Designing a minibinder against the TraJ-related protein of Desulfotalea psychrophila

The target is a TraJ-related protein from Desulfotalea psychrophila.

Target sequence: MVGKKVVRNRTLKAHVTLQEYELIVKKVDYTGLTQSEFIRRALLGKRIDSMEGRQSFLDLLKVNGDLGRLGGLFKFSLSGNSPTNFDPIELRRILKEIESTQKKLIPIINKMKDSLR

Starting binder sequence: QEEVEVILKRLIKPLKKLLKVVIKSEKKNGVDPKEYKKLIKKIKKIMRRIDKIFDRPKKKGGSKNPKEIFKIIFKVLFKFL

The predicted pose of the binder on its target:
């Protein structure tokens, strides 16, 4: 007894206008799915994730990580162990702006992670 | 998605300010530039990555043309044998 194989041996067809055709092809391209998989998901009401959404999520993770590392580097520079001539008040204010914005990103990243599973 | 764009736009301004601060300090302390150059590279890398994310939907954003999605669905749905 073995796992079941998925067999797809039925075909559905529809005629579309040129306008309809162009719309559909573009959305398939946007998702990065095969045409067959996109159509199947669309018709069955399944979730369709975009390939650009996944890549944007990965890039957003990288930005968030880079911001954290940057913050650490500047906090070290402010500790007096580097040759800094920064205005500590101005630098700390700028870093606070970045940190505040980063904190807004974290919950969005977490929601996207759960969403893309 | 709209929320992410707003947040990313809000990051650009403080990152530019930070870059200006580091560049100004590098000019004053050109004797030991290695650490300043490391910081400058990191800031520019982050800004480029944000620009990449921000511009990606625009450059491939021909998806504002809904014609293409509709065509495939209807081609499959309405041509029965």
């Amino acid at each position: 007894m073995v796992g079941k194989k998925v067999v797809r041996n039925r075909t559905l067809k529809a005629h579309v206008t040129l306008q309809e055709y162009e719309l559909i092809v573009k959305k398939v391209d946007y998702t990065g799915l095969t045409q067959s998989e996109f159509i199947r998901r669309a018709l069955l009401g399944k979730r369709i994730d975009s390939m650009e959404g996944r890549q944007s999520f990965l890039d957003l993770l990288k930005v968030n990580g880079d911001l954290g590392r940057l913050g650490g580097l500047f906090k070290f520079s402010l500790s007096g162990n580097s040759p800094t001539n920064f205005d500590p008040i101005e630098l700390r204010r700028i870093l606070k702006e970045i940190e505040s914005t980063q904190k807004k990103l974290i919950p969005i990243i977490n929601k996207m992670k759960d969403s893309l599973r | 998605q709209e929320e992410v764009e707003v947040i990313l736009k809000r990051l650009i301004k403080p990152l530019k300010k930070l870059l200006k601060v580091v560049i100004k300090s590098e000019k004053k302390n050109g004797v030991d530039p290695k650490e300043y150059k490391k910081l400058i590279k990191k800031i520019k890398k982050i800004m480029r990555r944000i620009d990449k994310i921000f511009d990606r939907p625009k450059k491939k954003g021909g998806s504002k043309n809904p014609k293409e999605i509709f065509k495939i669905i209807f081609k499959v749905l309405f041509k029965f044998l």

All structures and binding effects described here are predicted by computation, and none has been measured in a laboratory.

The first variant, Glu35Gln, ranks about level with the starting design, which remains the current lead. In the binder's second helix, Glu35 only grazes target Ser82 and Pro83. Glutamine keeps no stable contact and the binder moves, but the charge at this peripheral site seems to matter little.

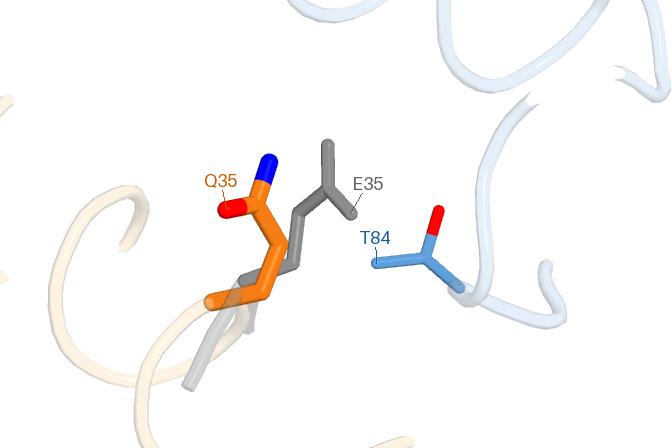
Glu35Gln near target Thr84, with the old binder overlaid on the new pose, the old side chain gray, the new one orange and the target blue. The close-ups each come from a single predicted structure, whose polar contacts are dashed; a bond that most other predictions lack is treated as absent in the text.

Lys17Glu/Leu39Met/Lys71Val outperforms the start in silico and becomes the current lead. In the first helix, Glu17 keeps lysine's contact with target Ile94 and adds a salt bridge to target Arg93, although it lies near the target's like-charged Glu97. In the second helix, flexible Met39 retains leucine's contacts with target Leu73, Phe74 and Phe86 and also reaches Thr84. Position 71, in the third helix, has no stable contact before or after this edit. The salt bridge and the longer reach are both plausible causes, but neither is tested alone.

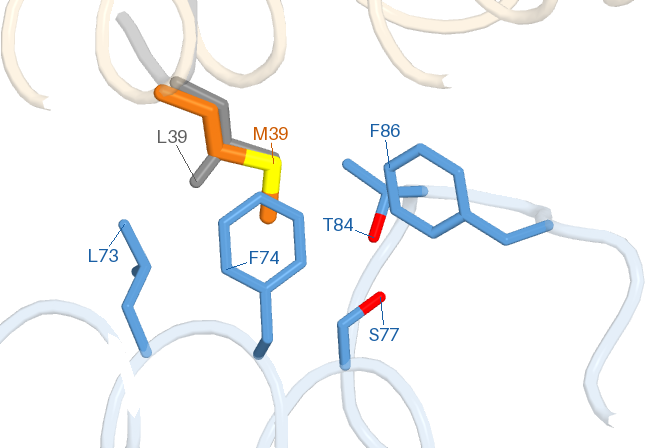
Leu39Met among target Leu73, Phe74, Ser77, Thr84 and Phe86.

Pro14Gln ranks higher than the current lead and is carried forward. Proline, in the first helix, rests against target Glu97 and Ile98. Glutamine keeps these neighbors, reaches target Ile94, and hydrogen bonds to the target's Thr101 and Glu97 backbone. It also restores the backbone NH that proline lacks, so the gain may reflect both new polar contacts and a more regular helix.

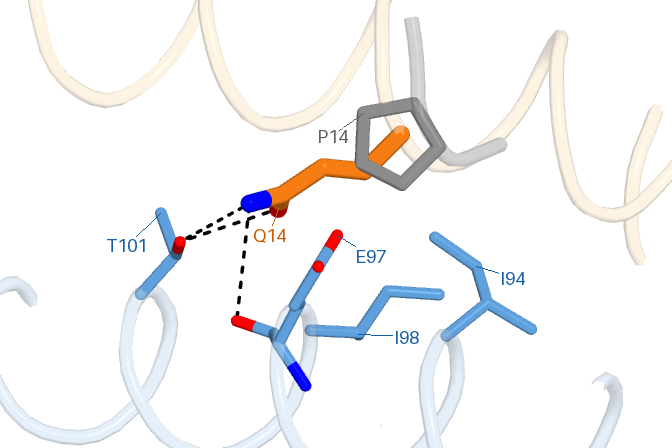
Pro14Gln beside target Ile94, Glu97, Ile98 and Thr101.

Arg10His/Met39Val ranks far lower and is dropped. In the first helix, Arg10 lies against target Thr101, which histidine scarcely reaches. Val39 still meets target Leu73 and Phe74 but loses Thr84 and Phe86. The binder shifts, and its Glu2 loses a salt bridge to target Lys104. Valine is probably too short to cover this hydrophobic patch, though either edit could be responsible.

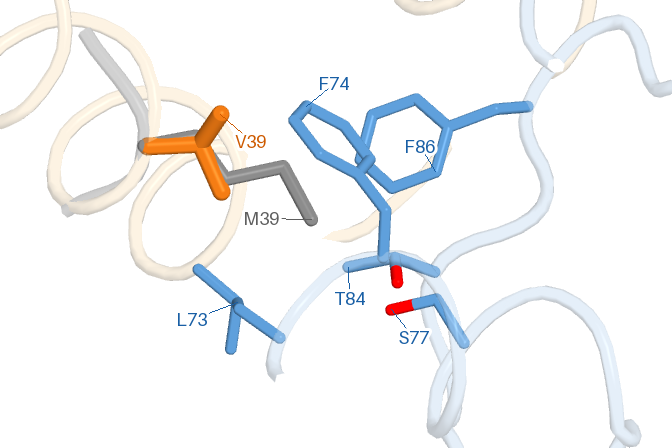
Met39Val with target Leu73, Phe74, Ser77, Thr84 and Phe86.

The calculation disfavors Ile7Leu/Val31Trp/Arg56Lys, so the current lead stands. In the first helix, Leu7 keeps isoleucine's contacts with target Lys104 and Leu105 and adds Thr101. At loop position 31, previously out of contact, tryptophan only brushes target Phe74. In the loop after the second helix, Arg56 touches target Glu52 and Gln55 and forms a salt bridge with Asp59, all of which lysine loses. This suggests that charge alone cannot replace arginine's broad guanidinium group, although the edit is not isolated.

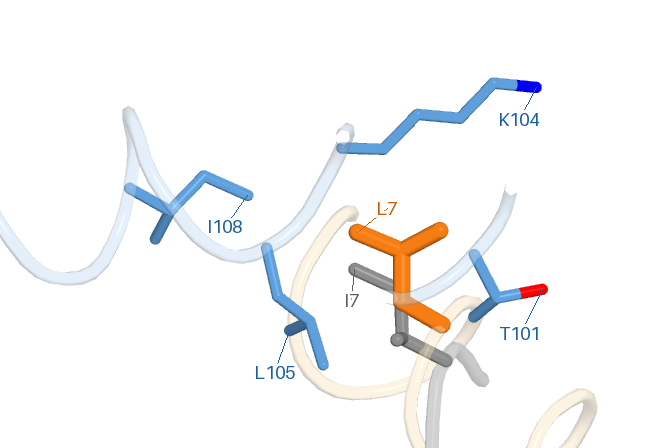
Ile7Leu beside target Thr101, Lys104, Leu105 and Ile108.

Gln14Pro/Leu18Met/Ile50Leu underperforms by a wide margin in silico and is set aside. Restoring proline removes the hydrogen bonds to target Glu97 and Thr101. Farther along the first helix, Met18 trades leucine's contact with target Leu95 for Leu70, while position 50, in the second helix, meets target Val63 either way. Undoing a favorable edit probably explains part of the drop.

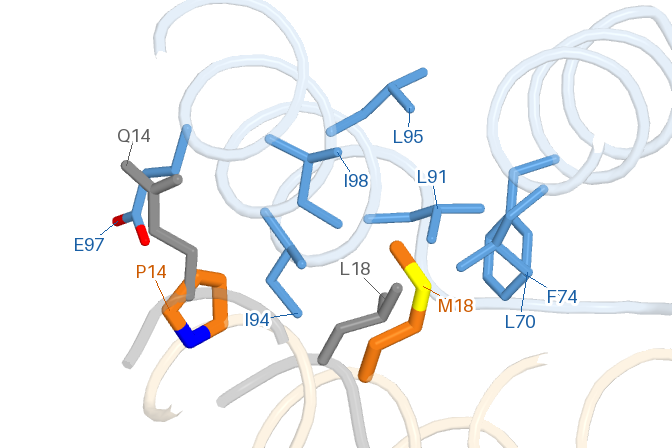
Leu18Met and Gln14Pro with target Leu70, Phe74, Ile94, Leu95, Glu97 and Ile98.

With Leu81Tyr, predicted binding is essentially unchanged, and the edit is not kept. The binder's C-terminal leucine leans on target Arg47, whereas tyrosine only skims it, so this contact appears to be worth little.

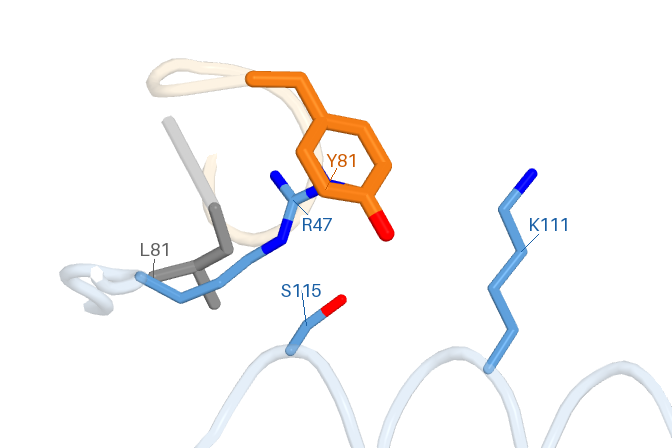
Leu81Tyr near target Arg47, Lys111 and Ser115, with the old binder overlaid on the new pose.

Ile72Leu ties with the current lead, which stays in place. Neither side chain has a stable target contact from this third-helix position in these models, consistent with a neutral exchange of isomers.

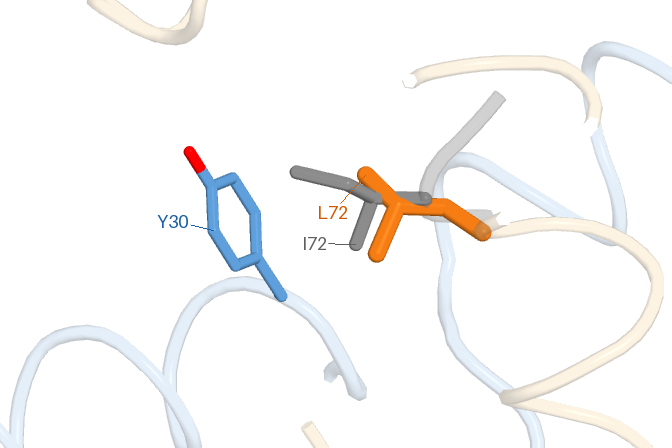
Ile72Leu with target Tyr30.

Pro57Gln/Leu81Ser is neither favored nor disfavored by the calculation and is left behind. Loop position 57 loses a faint contact with target Glu52, and Ser81 lets go of target Arg47. Although the binder repositions, both contacts seem dispensable.

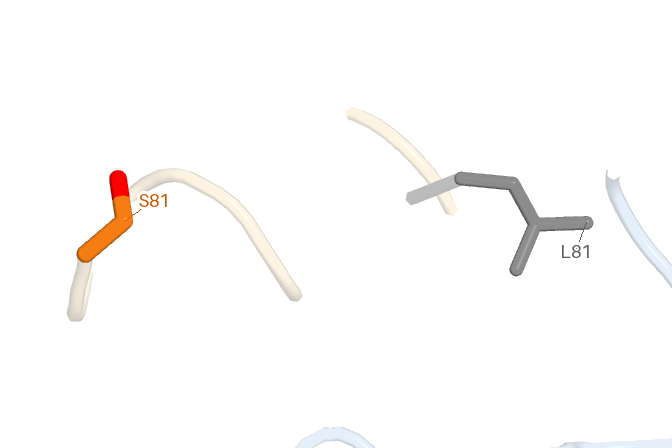
Leu81Ser, with the old binder overlaid on the new pose and no target residue near enough to draw.

For Lys42Phe/Arg49Glu, predicted binding is improved, and this variant becomes the current lead. Both positions lie in the second helix. Lys42 touches target Leu73, whereas phenylalanine lies against target Asp66, Arg69 and Leu70. Arg49 touches target Lys62 and Val63 and pairs with Asp66; glutamate forms its salt bridge with Lys62 instead. Glu49 is still near the acidic Asp66, but in the adjusted pose binder Lys45 pairs with that residue, despite having target Lys62 nearby. The aromatic surface and the rearranged charge pairs may both help, and their shares cannot be separated.

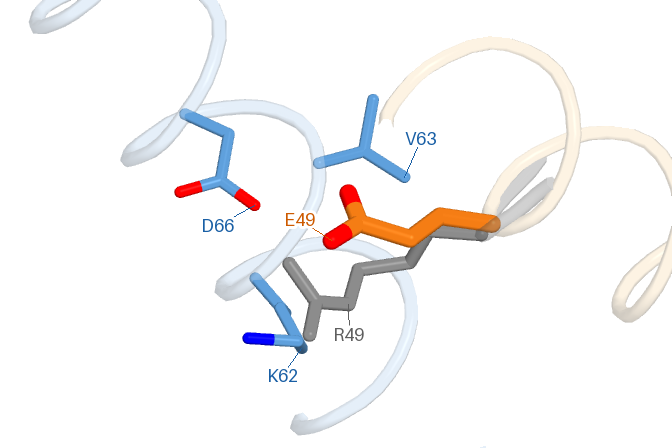
Arg49Glu beside target Lys62, Val63 and Asp66, with the old binder overlaid on the new pose.

Ile43Val is strongly disfavored by the calculation, so isoleucine stays. Both side chains reach target Phe74 from the second helix, and the local contacts do not explain so large an effect. Elsewhere, binder Val22 loses target Phe86 and binder Glu2 loses target Lys104. Perhaps removing one methyl group loosens the packing that positions the helices.

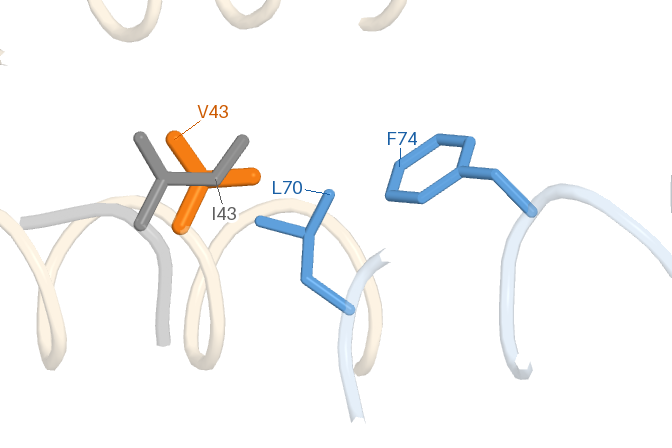
Ile43Val with target Leu70 and Phe74, with the old binder overlaid on the new pose.

Glu35Ile/Glu49Leu ranks lower and is discarded. In the current lead, Glu35 rests on target Pro83 and Thr84, and isoleucine keeps only Thr84. Leu49 touches target Lys62 and Val63 but cannot form glutamate's salt bridge. That lost pairing is a plausible cause, since position 35 tolerated glutamine earlier, though in a different design.

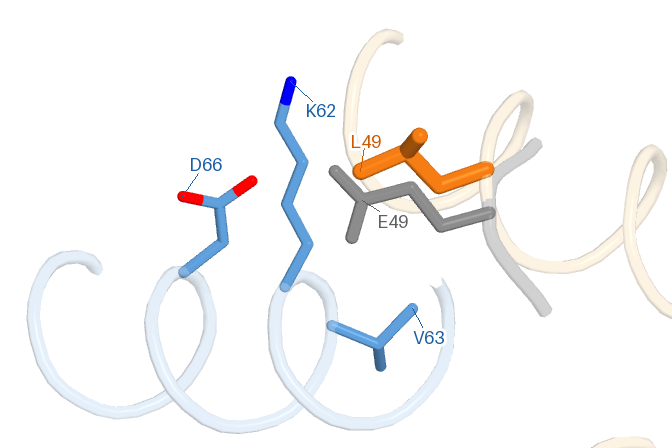
Glu49Leu beside target Lys62, Val63 and Asp66, with the old binder overlaid on the new pose.

Lys60Pro leaves predicted binding about the same and is not adopted. Neither residue engages the target, and this loop apparently accommodates proline's restricted backbone.

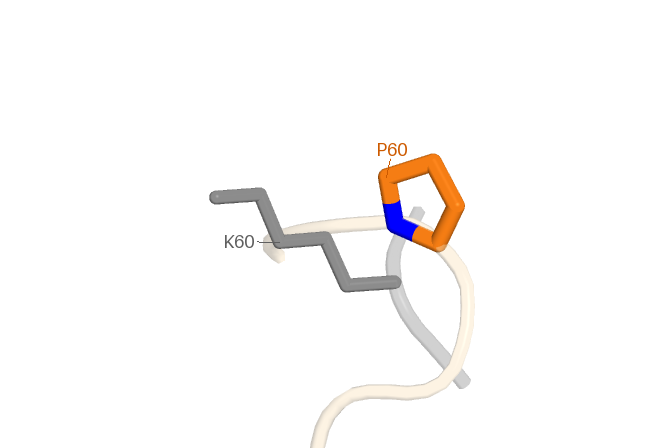
Lys60Pro, with no target residue near enough to draw.

Arg10Ile underperforms in silico, so arginine is retained. Isoleucine preserves the contact with target Thr101 and removes a positive charge near target Lys104, which looks attractive locally. Yet binder Glu2 loses its salt bridge to Lys104, as it does in the His10 variant. Arginine may help hold the start of the first helix in position, where a β-branched isoleucine could fit less easily.

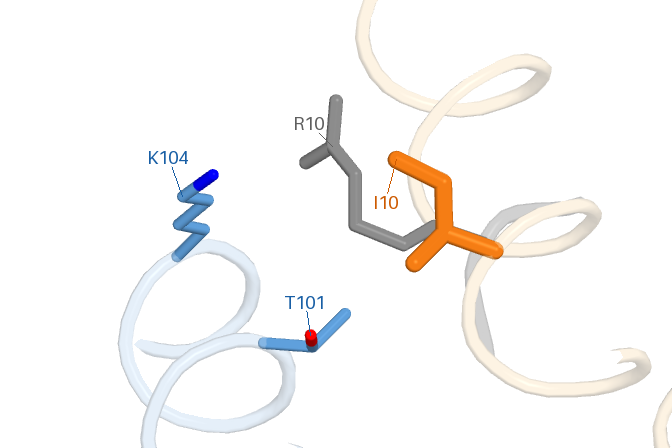
Arg10Ile beside target Thr101 and Lys104.

Met39Gln/Ile46Val ranks far below the current lead and is rejected. The calculation cannot place this variant reliably, so only the old contacts are informative. Met39 covers the patch around target Phe74 and Phe86, and Ile46, also in the second helix, meets target Asp66, Leu67 and Leu70. Making one polar and shortening the other probably undermines the hydrophobic center of the interface.

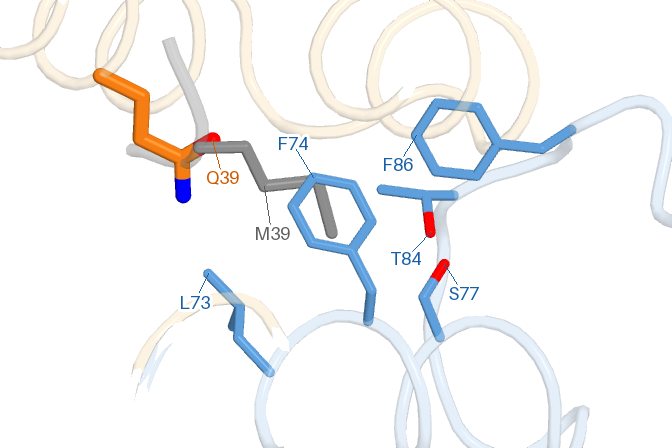
Met39Gln with target Leu73, Phe74, Ser77, Thr84 and Phe86, with the variant overlaid on the earlier design's pose.

With Gln1Trp/Leu18Phe/Phe74Tyr, predicted binding is sharply reduced, and none of the edits is kept. The binder's N-terminal residue loses glancing contacts with target Lys26 and Tyr30. Phe18 keeps target Phe74 and Ile94 but exchanges Leu70, Leu95 and Ile98 for Glu90 and Leu91. The binder's own Phe74, in the third helix, nestles among target Lys27, Tyr30, Thr31 and Phe38, whereas tyrosine finds no lasting contact. Excess bulk at position 18 or a hard-to-bury hydroxyl at position 74 could each displace the binder.

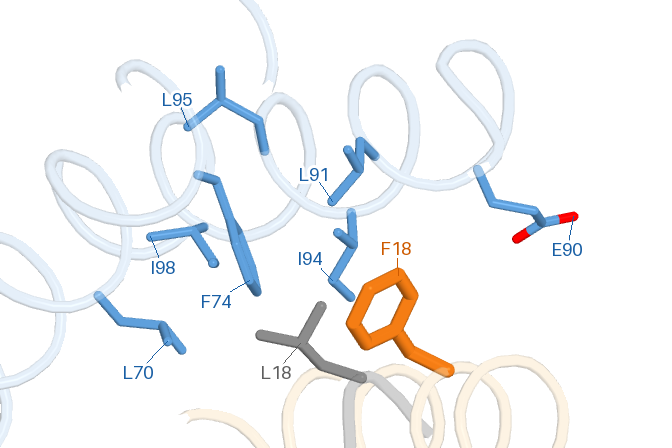
Leu18Phe among target Leu70, Phe74, Glu90, Leu91, Ile94, Leu95 and Ile98.

Glu17Arg/Asn29Val/Lys59Phe ranks lower, leaving the current lead in place. Arg17 switches its salt bridge from target Arg93 to Glu97 and now faces Arg93 with a like charge. At the end of the first helix, valine forfeits Asn29's hydrogen bonds to target Asn85. Loop position 59, previously free, gains contacts with target Lys26, Lys27 and Tyr30. The added packing apparently fails to offset the lost polar interactions, which include the pairing of binder Glu2 with target Lys104.

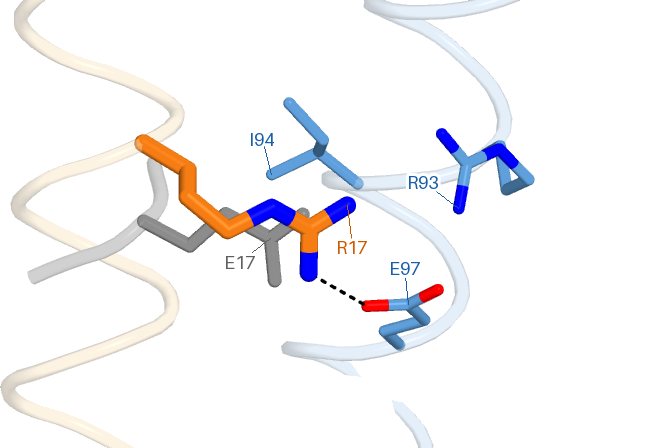
Glu17Arg beside target Arg93, Ile94 and Glu97, with the old binder overlaid on the new pose.

The best design overall carries Pro14Gln/Lys17Glu/Leu39Met/Lys42Phe/Arg49Glu/Lys71Val. It far outperforms the start in silico, and its interface is predicted with confidence.

Final binder sequence: QEEVEVILKRLIKQLKELLKVVIKSEKKNGVDPKEYKKMIKFIKKIMREIDKIFDRPKKKGGSKNPKEIFVIIFKVLFKFL

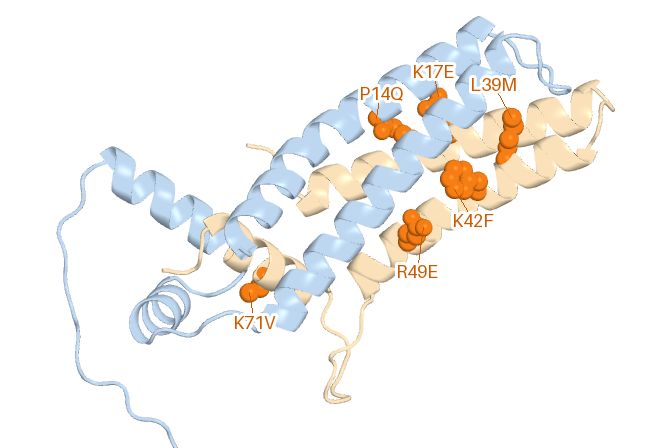
The whole final complex, with the target pale blue, the binder pale orange and the side chains that differ from the start as orange spheres.

The predictions favor a binder that covers the target's hydrophobic surface around Leu70, Phe74, Phe86, Ile94 and Ile98 with closely fitted nonpolar side chains: Leu18, Met39, Ile43 and Ile46. The evidence is most direct for Ile43, since the others change only alongside further edits. In the final model, the binder's third helix adds another surface, with its Phe74 against target Tyr30 and Phe38.

Around this center, the calculation favors polar side chains with specific partners. Binder Gln14, hydrogen bonding to target Glu97 and Thr101, is the clearest case, and arginine is preferred at binder position 10. Combined edits also support binder Glu17 opposite target Arg93, Glu49 opposite target Lys62, Arg56 opposite target Asp59, Asn29 beside target Asn85, and Phe42 against target Arg69 and Leu70.

The predictions argue against shortening the central hydrophobic side chains, making them polar or much bulkier, returning proline to binder position 14, or trading paired polar residues for nonpolar ones. The edits tried at binder positions 57, 60, 72 and 81 make little computed difference.